The target is an AbrB/MazE/SpoVT family DNA-binding domain-containing protein from Actinomycetota.

Target sequence: MKANRAFRLLVAREGRGPAIFAPRDRLDRVEVVEIDSGESVLFWDLPPREARRLANALREDMALMEAADFLDAWRSAQE

Starting antibody Fv (VH and VL, each numbered sequentially): VH: QVQLVQSGAEVKKPGASVKVSCKASGYNIDDTAMHWVRQAPGQGLEWMGYIFGLIGNAKYNEKFRGKATMTSDTSASTAYMELSSLRSDDTAVYYCARAERAFAPLAYWGQGTTVTVSS VL: DIVMTQSPSTLSASVGDRVTITCKASQDVRKFVAWYQQKPGKAPKLLISDASTLQSGVPSRFSGSGSGTEFTLTISSLQPDDFATYFCQQHFKGIYTFGQGTKLEIK

This is the structural model for those sequences.
Amino acid sequence: MKANRAFRLLVAREGRGPAIFAPRDRLDRVEVVEIDSGESVLFWDLPPREARRLANALREDMALMEAADFLDAWRSAQE
Amino acid sequence: QVQLVQSGAEVKKPGASVKVSCKASGYNIDDTAMHWVRQAPGQGLEWMGYIFGLIGNAKYNEKFRGKATMTSDTSASTAYMELSSLRSDDTAVYYCARAERAFAPLAYWGQGTTVTVSS
Amino acid sequence: DIVMTQSPSTLSASVGDRVTITCKASQDVRKFVAWYQQKPGKAPKLLISDASTLQSGVPSRFSGSGSGTEFTLTISSLQPDDFATYFCQQHFKGIYTFGQGTKLEIK
């Protein structure tokens, strides 16, 4: 099973108030969530532009890698 | 389109340090990991580790932990690898390399930097 | 650590020959194996990814196969440009290990 069938990639604005009050340097959360359980298995808090770039890298690997292999590799990068 | 251009050859004495640079063009240096690979004279290729600038993490082959330090400078589009406490057996060609995507084989290579350590 | 062991270390062959180089992993690396060609004084060149996927611009006489612990690189009809050193490399779980290399020489 490819990772994009087992996980969902989410990019969300981290726990800030309404957009009108958001700081210019706010962080976005990039999160990989297991579809069946709802469990967050990976996350990063990054500036919006970097968050989009990381999401693109994750999305590419999620389309090409088996679910377990994807998770093993990306968890290794966090260690 | 993607190009990796490394700094020039270095000659050092034992105990010194050296910092090799790898300037990237044709892509954003942070988008994937920059790997470093060593090749001693007449020997094979040896993976040293990588720096993944986007997530700010470096991963080292345990053989090089404490010996090599990998960093990147996004604004200069340049990755660095520094070796400390040089010994004669650190004499080698050092390559930077990147994958086409995260955690893929190394599709793009710099020209190599020869570091010579002699007394 | 995962060890990649290549055989043979040196291979003598003639233009037109079919050659096979083997790489064995010390543990299951799935299909996370690549093959590189290196000529003297040059950086390595990626030939094969994912055990069998030919890189763009690489001649079709090159092929790769295998999964798990045993992998092969095959050149179906050797050309003068193919005399070089060949390396296998695994990248399972984001850790990269090269084989020791196989020097392919003209007979």

The structures and effects on binding described here are a prediction model's estimates, presumably reasonable but never measured.

## VH R101Y

Mutating R101 in CDR-H3 to tyrosine caused a large predicted loss against the starting design, which served as the initial baseline. The arginine had formed a salt bridge with target D61 while lying against target E60 and L64. The mutant could not be placed on the target with confidence, so its contacts are unknown. Tyrosine has no positive charge, which probably made it a poor partner for this acidic stretch of helix.

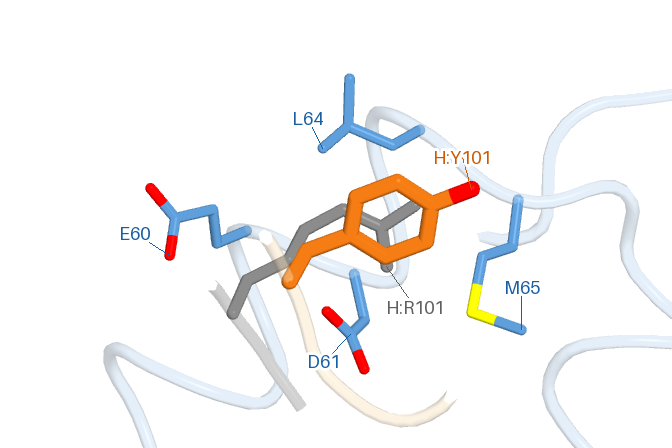
VH R101Y, with the old side chain in gray, the new one in orange, and target E60, D61, L64 and M65 in blue. Dashes in these pictures mark polar contacts in a single prediction; the text counts only contacts that most of the models share.

## VH Y50L

Y50L, in CDR-H2, gave a predicted loss. The tyrosine had only grazed target A77, and leucine made no lasting contact. Around it, VH I55 and F103 lost their packing against A77, and VH K59 lost its hydrogen bond to the target S76 backbone, although VH F52 picked up A77. The tyrosine may have helped to position its neighbours.

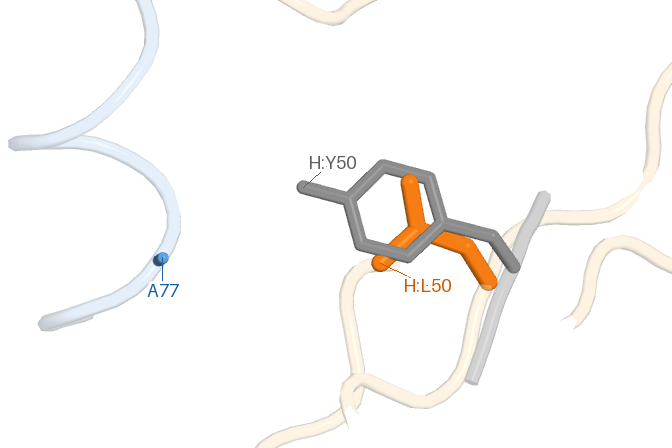
VH Y50L beside target A77.

## VH F52A

A large predicted loss followed from F52A, also in CDR-H2. The phenylalanine had rested against target W74, and with alanine there was no reliable model of the complex. A methyl group cannot cover a tryptophan as an aromatic ring can, so the mutation probably left a hole in the hydrophobic part of the interface.

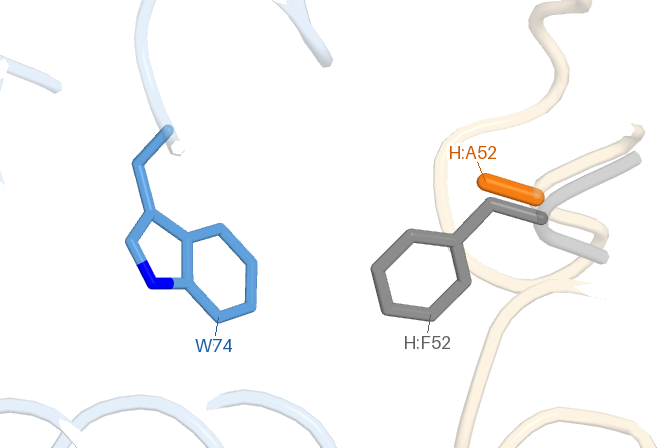
VH F52A beside target W74.

## VL F92N

In CDR-L3, F92N came out as a predicted loss. The phenylalanine had just brushed target D69, and asparagine found no stable partner. Elsewhere, VL R30 gained a salt bridge to target D72, but packing disappeared between VL F32 and target M65, and between VH N28 and target R53. The cost may therefore have been indirect.

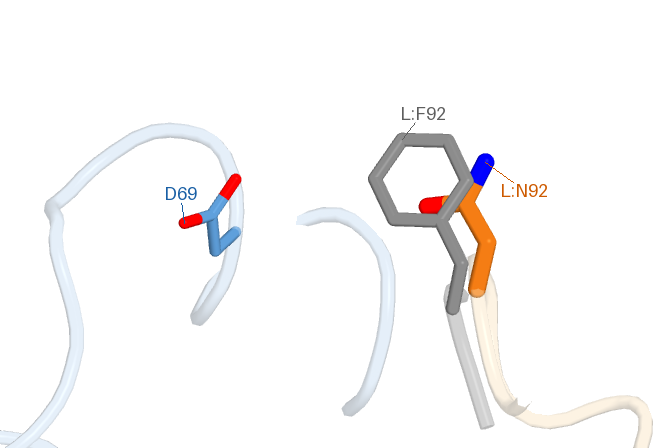
VL F92N near target D69.

## VH F103W

Enlarging F103 in CDR-H3 to tryptophan led to a predicted loss. Both side chains packed against target A73, W74 and A77, so the contacts alone do not explain the difference. One possibility is that the larger ring system sat less comfortably against the same patch of helix.

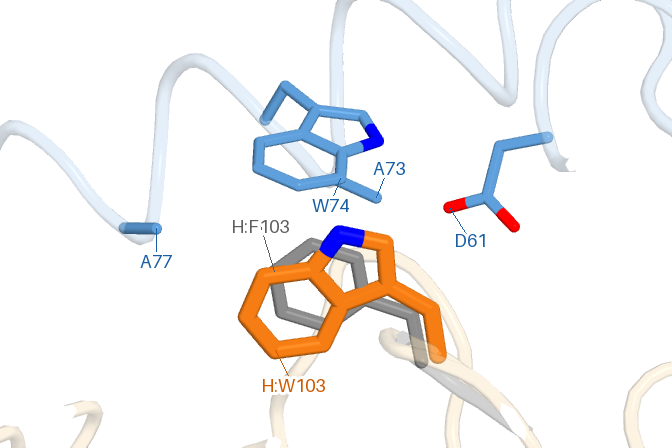
VH F103W with target D61, A73, W74 and A77.

## VH I55F

The CDR-H2 mutant I55F showed a large predicted loss. Isoleucine had nestled among target W44, L54 and A77, whereas the mutant had no trustworthy placement on the target. A flat, rigid ring needs different space from a compact branched chain, and this hydrophobic pocket probably could not accommodate it.

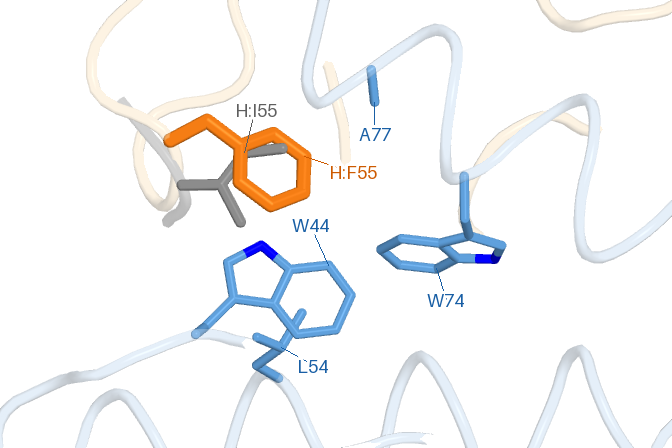
VH I55F with target W44, L54, W74 and A77.

## VH A33P

A33P, in CDR-H1, produced a large predicted gain and became the new baseline. Neither alanine nor proline made steady contact with the target, so direct interactions do not account for the result. Proline restricts the backbone, and it may have held the loop in a shape suited to the target, close to where VH D31 paired with target R53.

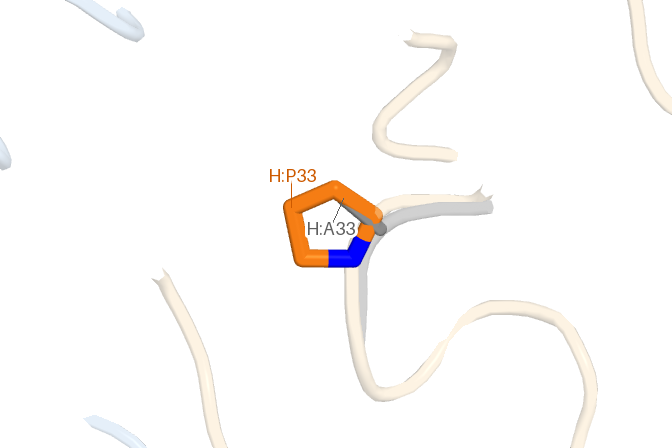
VH A33P, with no target residue close enough to be drawn.

## VL F32L

Adding F32L in CDR-L1 brought a predicted gain, and the mutation joined VH A33P in the baseline. Phenylalanine had packed against target M65 and D69, while leucine kept only D69. CDR-H3, however, engaged more closely: VH R101 now packed against target D61, and VH F103 reached M65 and made a backbone hydrogen bond to D61. Removing the light-chain ring may have given that loop room to settle.

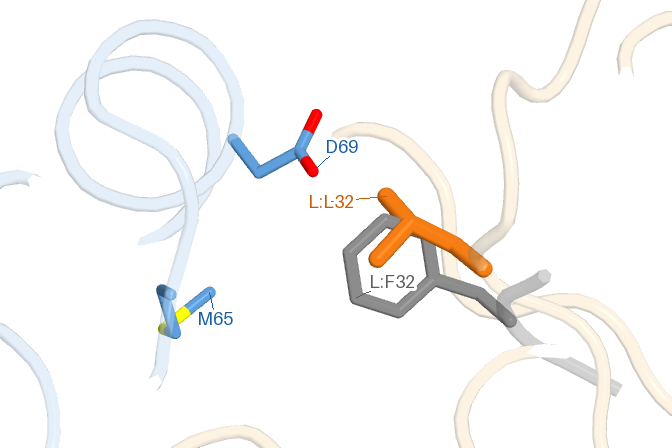
VL F32L beside target M65 and D69.

## VH A102Y

Against this updated baseline, A102Y in CDR-H3 was a large predicted loss. Alanine had touched target W74, and tyrosine kept that contact while also reaching target A57. Nothing in those contacts explains the drop. The bulky ring may have strained the fit between VH R101 and F103, which would outweigh touching more of the target.

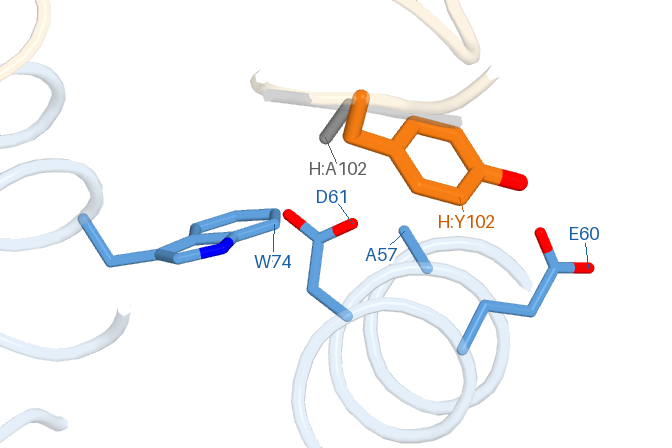
VH A102Y with target A57, E60, D61 and W74.

## VL R30K

Swapping R30 in CDR-L1 for lysine left predicted binding about the same, and the baseline kept arginine. There, R30 lay against target A68 and formed salt bridges with target D69 and D72. Lysine retained only the bridge to D69. A positive charge near this acidic patch may have been enough without arginine's wider reach.

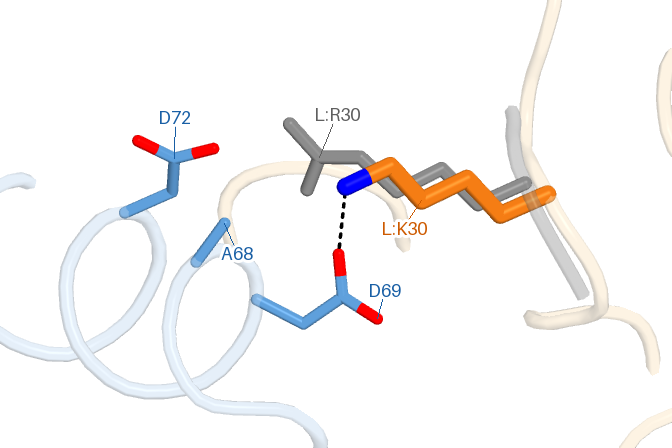
VL R30K with target A68, D69 and D72.

## VH A102P

A102P in CDR-H3 was neutral in the predictions and was not carried forward. Proline preserved alanine's contact with target W74 and also met target A57 and D61. Taken with the tyrosine mutant, this suggests that the position accepts compact side chains but has little room for a large one.

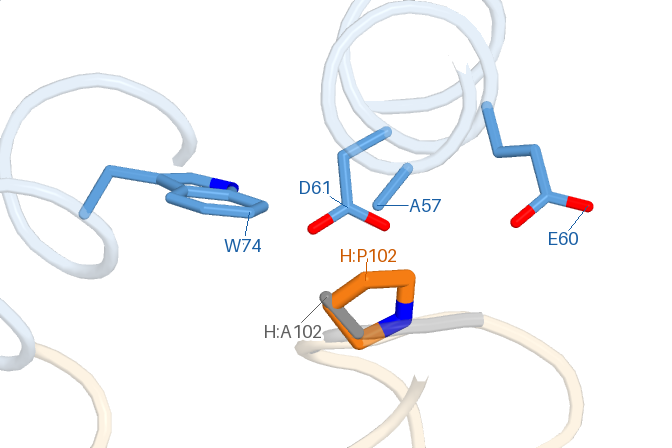
VH A102P with target A57, E60, D61 and W74.

## VH E100R

Reversing a CDR-H3 charge with E100R made no appreciable predicted difference, so the baseline stood. Glutamate and arginine each only skimmed target E60. Replacing a like charge with an opposite one might seem helpful, but this side chain was probably too peripheral for it to count.

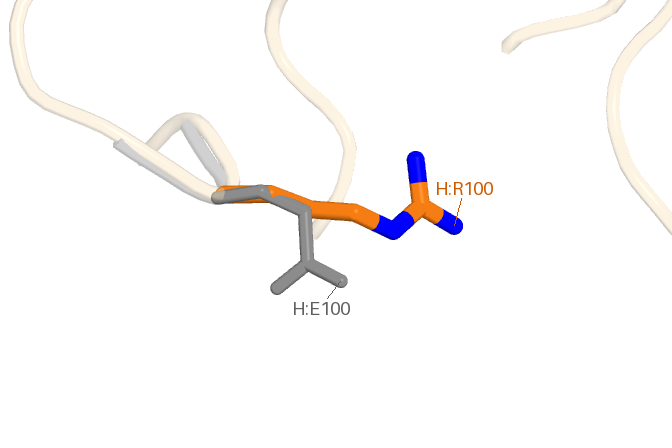
VH E100R, with no target residue near enough to show.

## VH K59S

With K59S in CDR-H2, predicted binding held level, and lysine stayed in the baseline. It had packed against target S76 and hydrogen-bonded to both its side chain and backbone, while serine made no persistent contact. Exposed hydrogen bonds compete with water, which may be why these were worth so little.

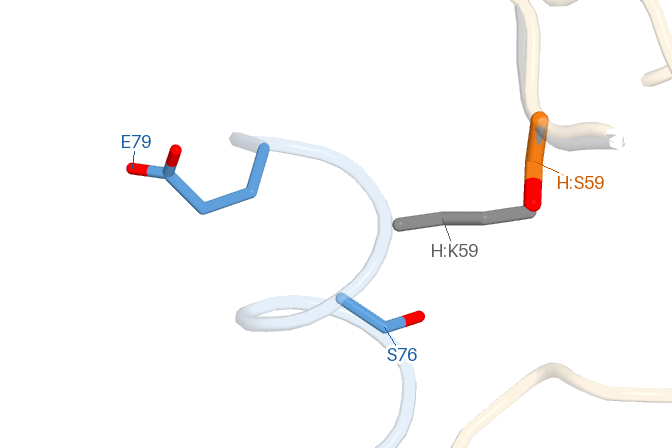
VH K59S near target S76 and E79.

## VL L32N

The CDR-L1 mutation L32N gave neither a predicted gain nor a loss, and leucine was retained. Asparagine replaced leucine's packing against target D69 with a hydrogen bond to the same residue. That a polar side chain did as well supports the idea that the earlier gain came from removing phenylalanine.

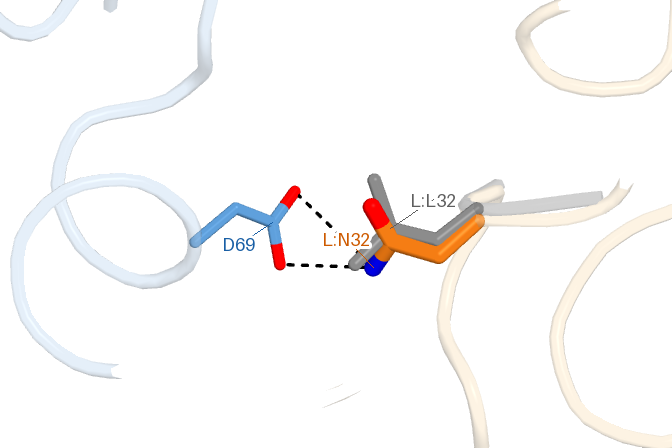
VL L32N beside target D69.

## VL F92K

F92K in CDR-L3 was predicted to roughly match the baseline and was not kept. Phenylalanine now made only glancing contact with target D72, and lysine had no steady partner. An aromatic ring thus seemed unnecessary here. Lysine's long chain may substitute better than asparagine did, but the two were tried on different baselines, so the comparison is uncertain.

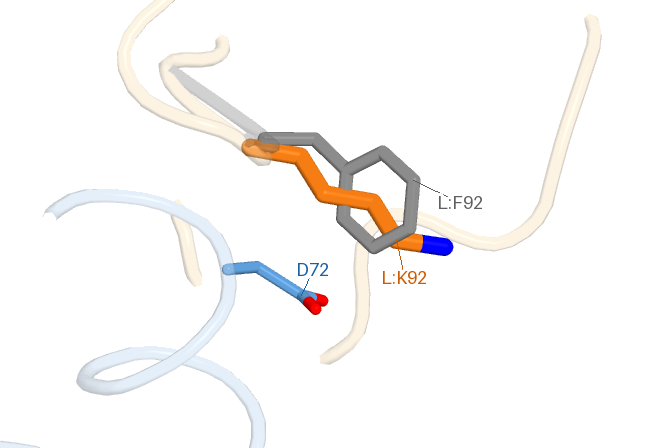
VL F92K near target D72.

## VL L32R

Putting arginine in place of L32 in CDR-L1 left the prediction essentially unchanged, and the baseline with it. Like leucine, arginine packed against target D69, and no salt bridge appeared despite the opposite charges. Since this long, flexible residue was tolerated, phenylalanine's drawback may have been its rigid shape more than its size.

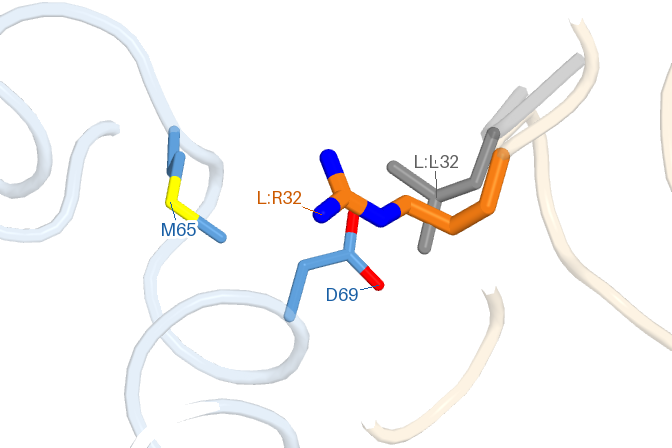
VL L32R beside target M65 and D69.

## VH E100L

E100L in CDR-H3 had no clear predicted effect and was not adopted. Leucine, like glutamate, came only to the fringe of target E60. Acidic, basic and hydrophobic residues all fared alike here, suggesting that this side chain contributed little to the interface.

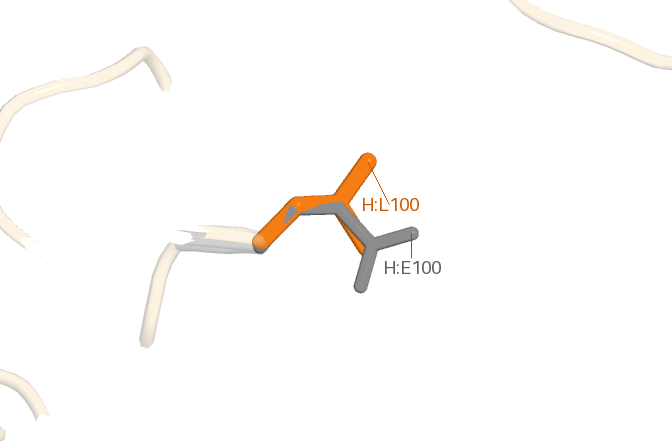
VH E100L, with no target residue within drawing range.

## The best design and what the target favors

The top-ranked design in the series was VH A33P/VL F32L, a large predicted gain over the start, with a confidently modelled interface.

Its sequence: VH: QVQLVQSGAEVKKPGASVKVSCKASGYNIDDTPMHWVRQAPGQGLEWMGYIFGLIGNAKYNEKFRGKATMTSDTSASTAYMELSSLRSDDTAVYYCARAERAFAPLAYWGQGTTVTVSS VL: DIVMTQSPSTLSASVGDRVTITCKASQDVRKLVAWYQQKPGKAPKLLISDASTLQSGVPSRFSGSGSGTEFTLTISSLQPDDFATYFCQQHFKGIYTFGQGTKLEIK

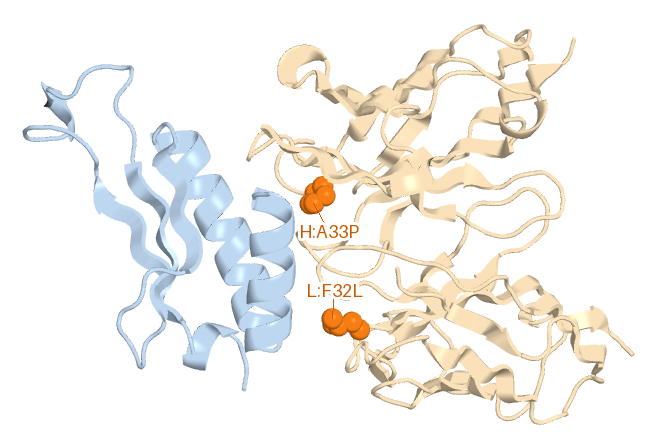
The whole final complex, with the target in pale blue, the binder in pale orange, and the side chains of VH A33P/VL F32L as orange spheres.

The predictions favor a closely fitted hydrophobic core supplied by the heavy chain. That means an aromatic ring at VH 52 against target W74, isoleucine at VH 55 among target W44, L54 and A77, and phenylalanine at VH 103 against target M65, A73, W74 and A77. VH 102 suits a compact residue such as alanine or proline.

Around that core, they favor complementary charge, above all arginine at VH 101 facing target D61. Either arginine or lysine serves at VL 30 beside target D69. VH N28, D31 and L54 also met target R53 in the final model, VH N57 hydrogen-bonded to the target backbone, and VL K93 reached target D72 and S76, but none of these was mutated, so their importance is untested.

Supporting positions matter too. The predictions prefer proline at VH 33, tyrosine over leucine at VH 50, and leucine, asparagine or arginine in place of phenylalanine at VL 32. VH 59 and VH 100 tolerated the replacements tried.

They disfavor added aromatic bulk at VH 55, 102 or 103, stripping the ring from VH 52, trading the charge at VH 101 for tyrosine, and asparagine at VL 92. Against this target, the predicted gains came from keeping the core side chains and adjusting the residues around them.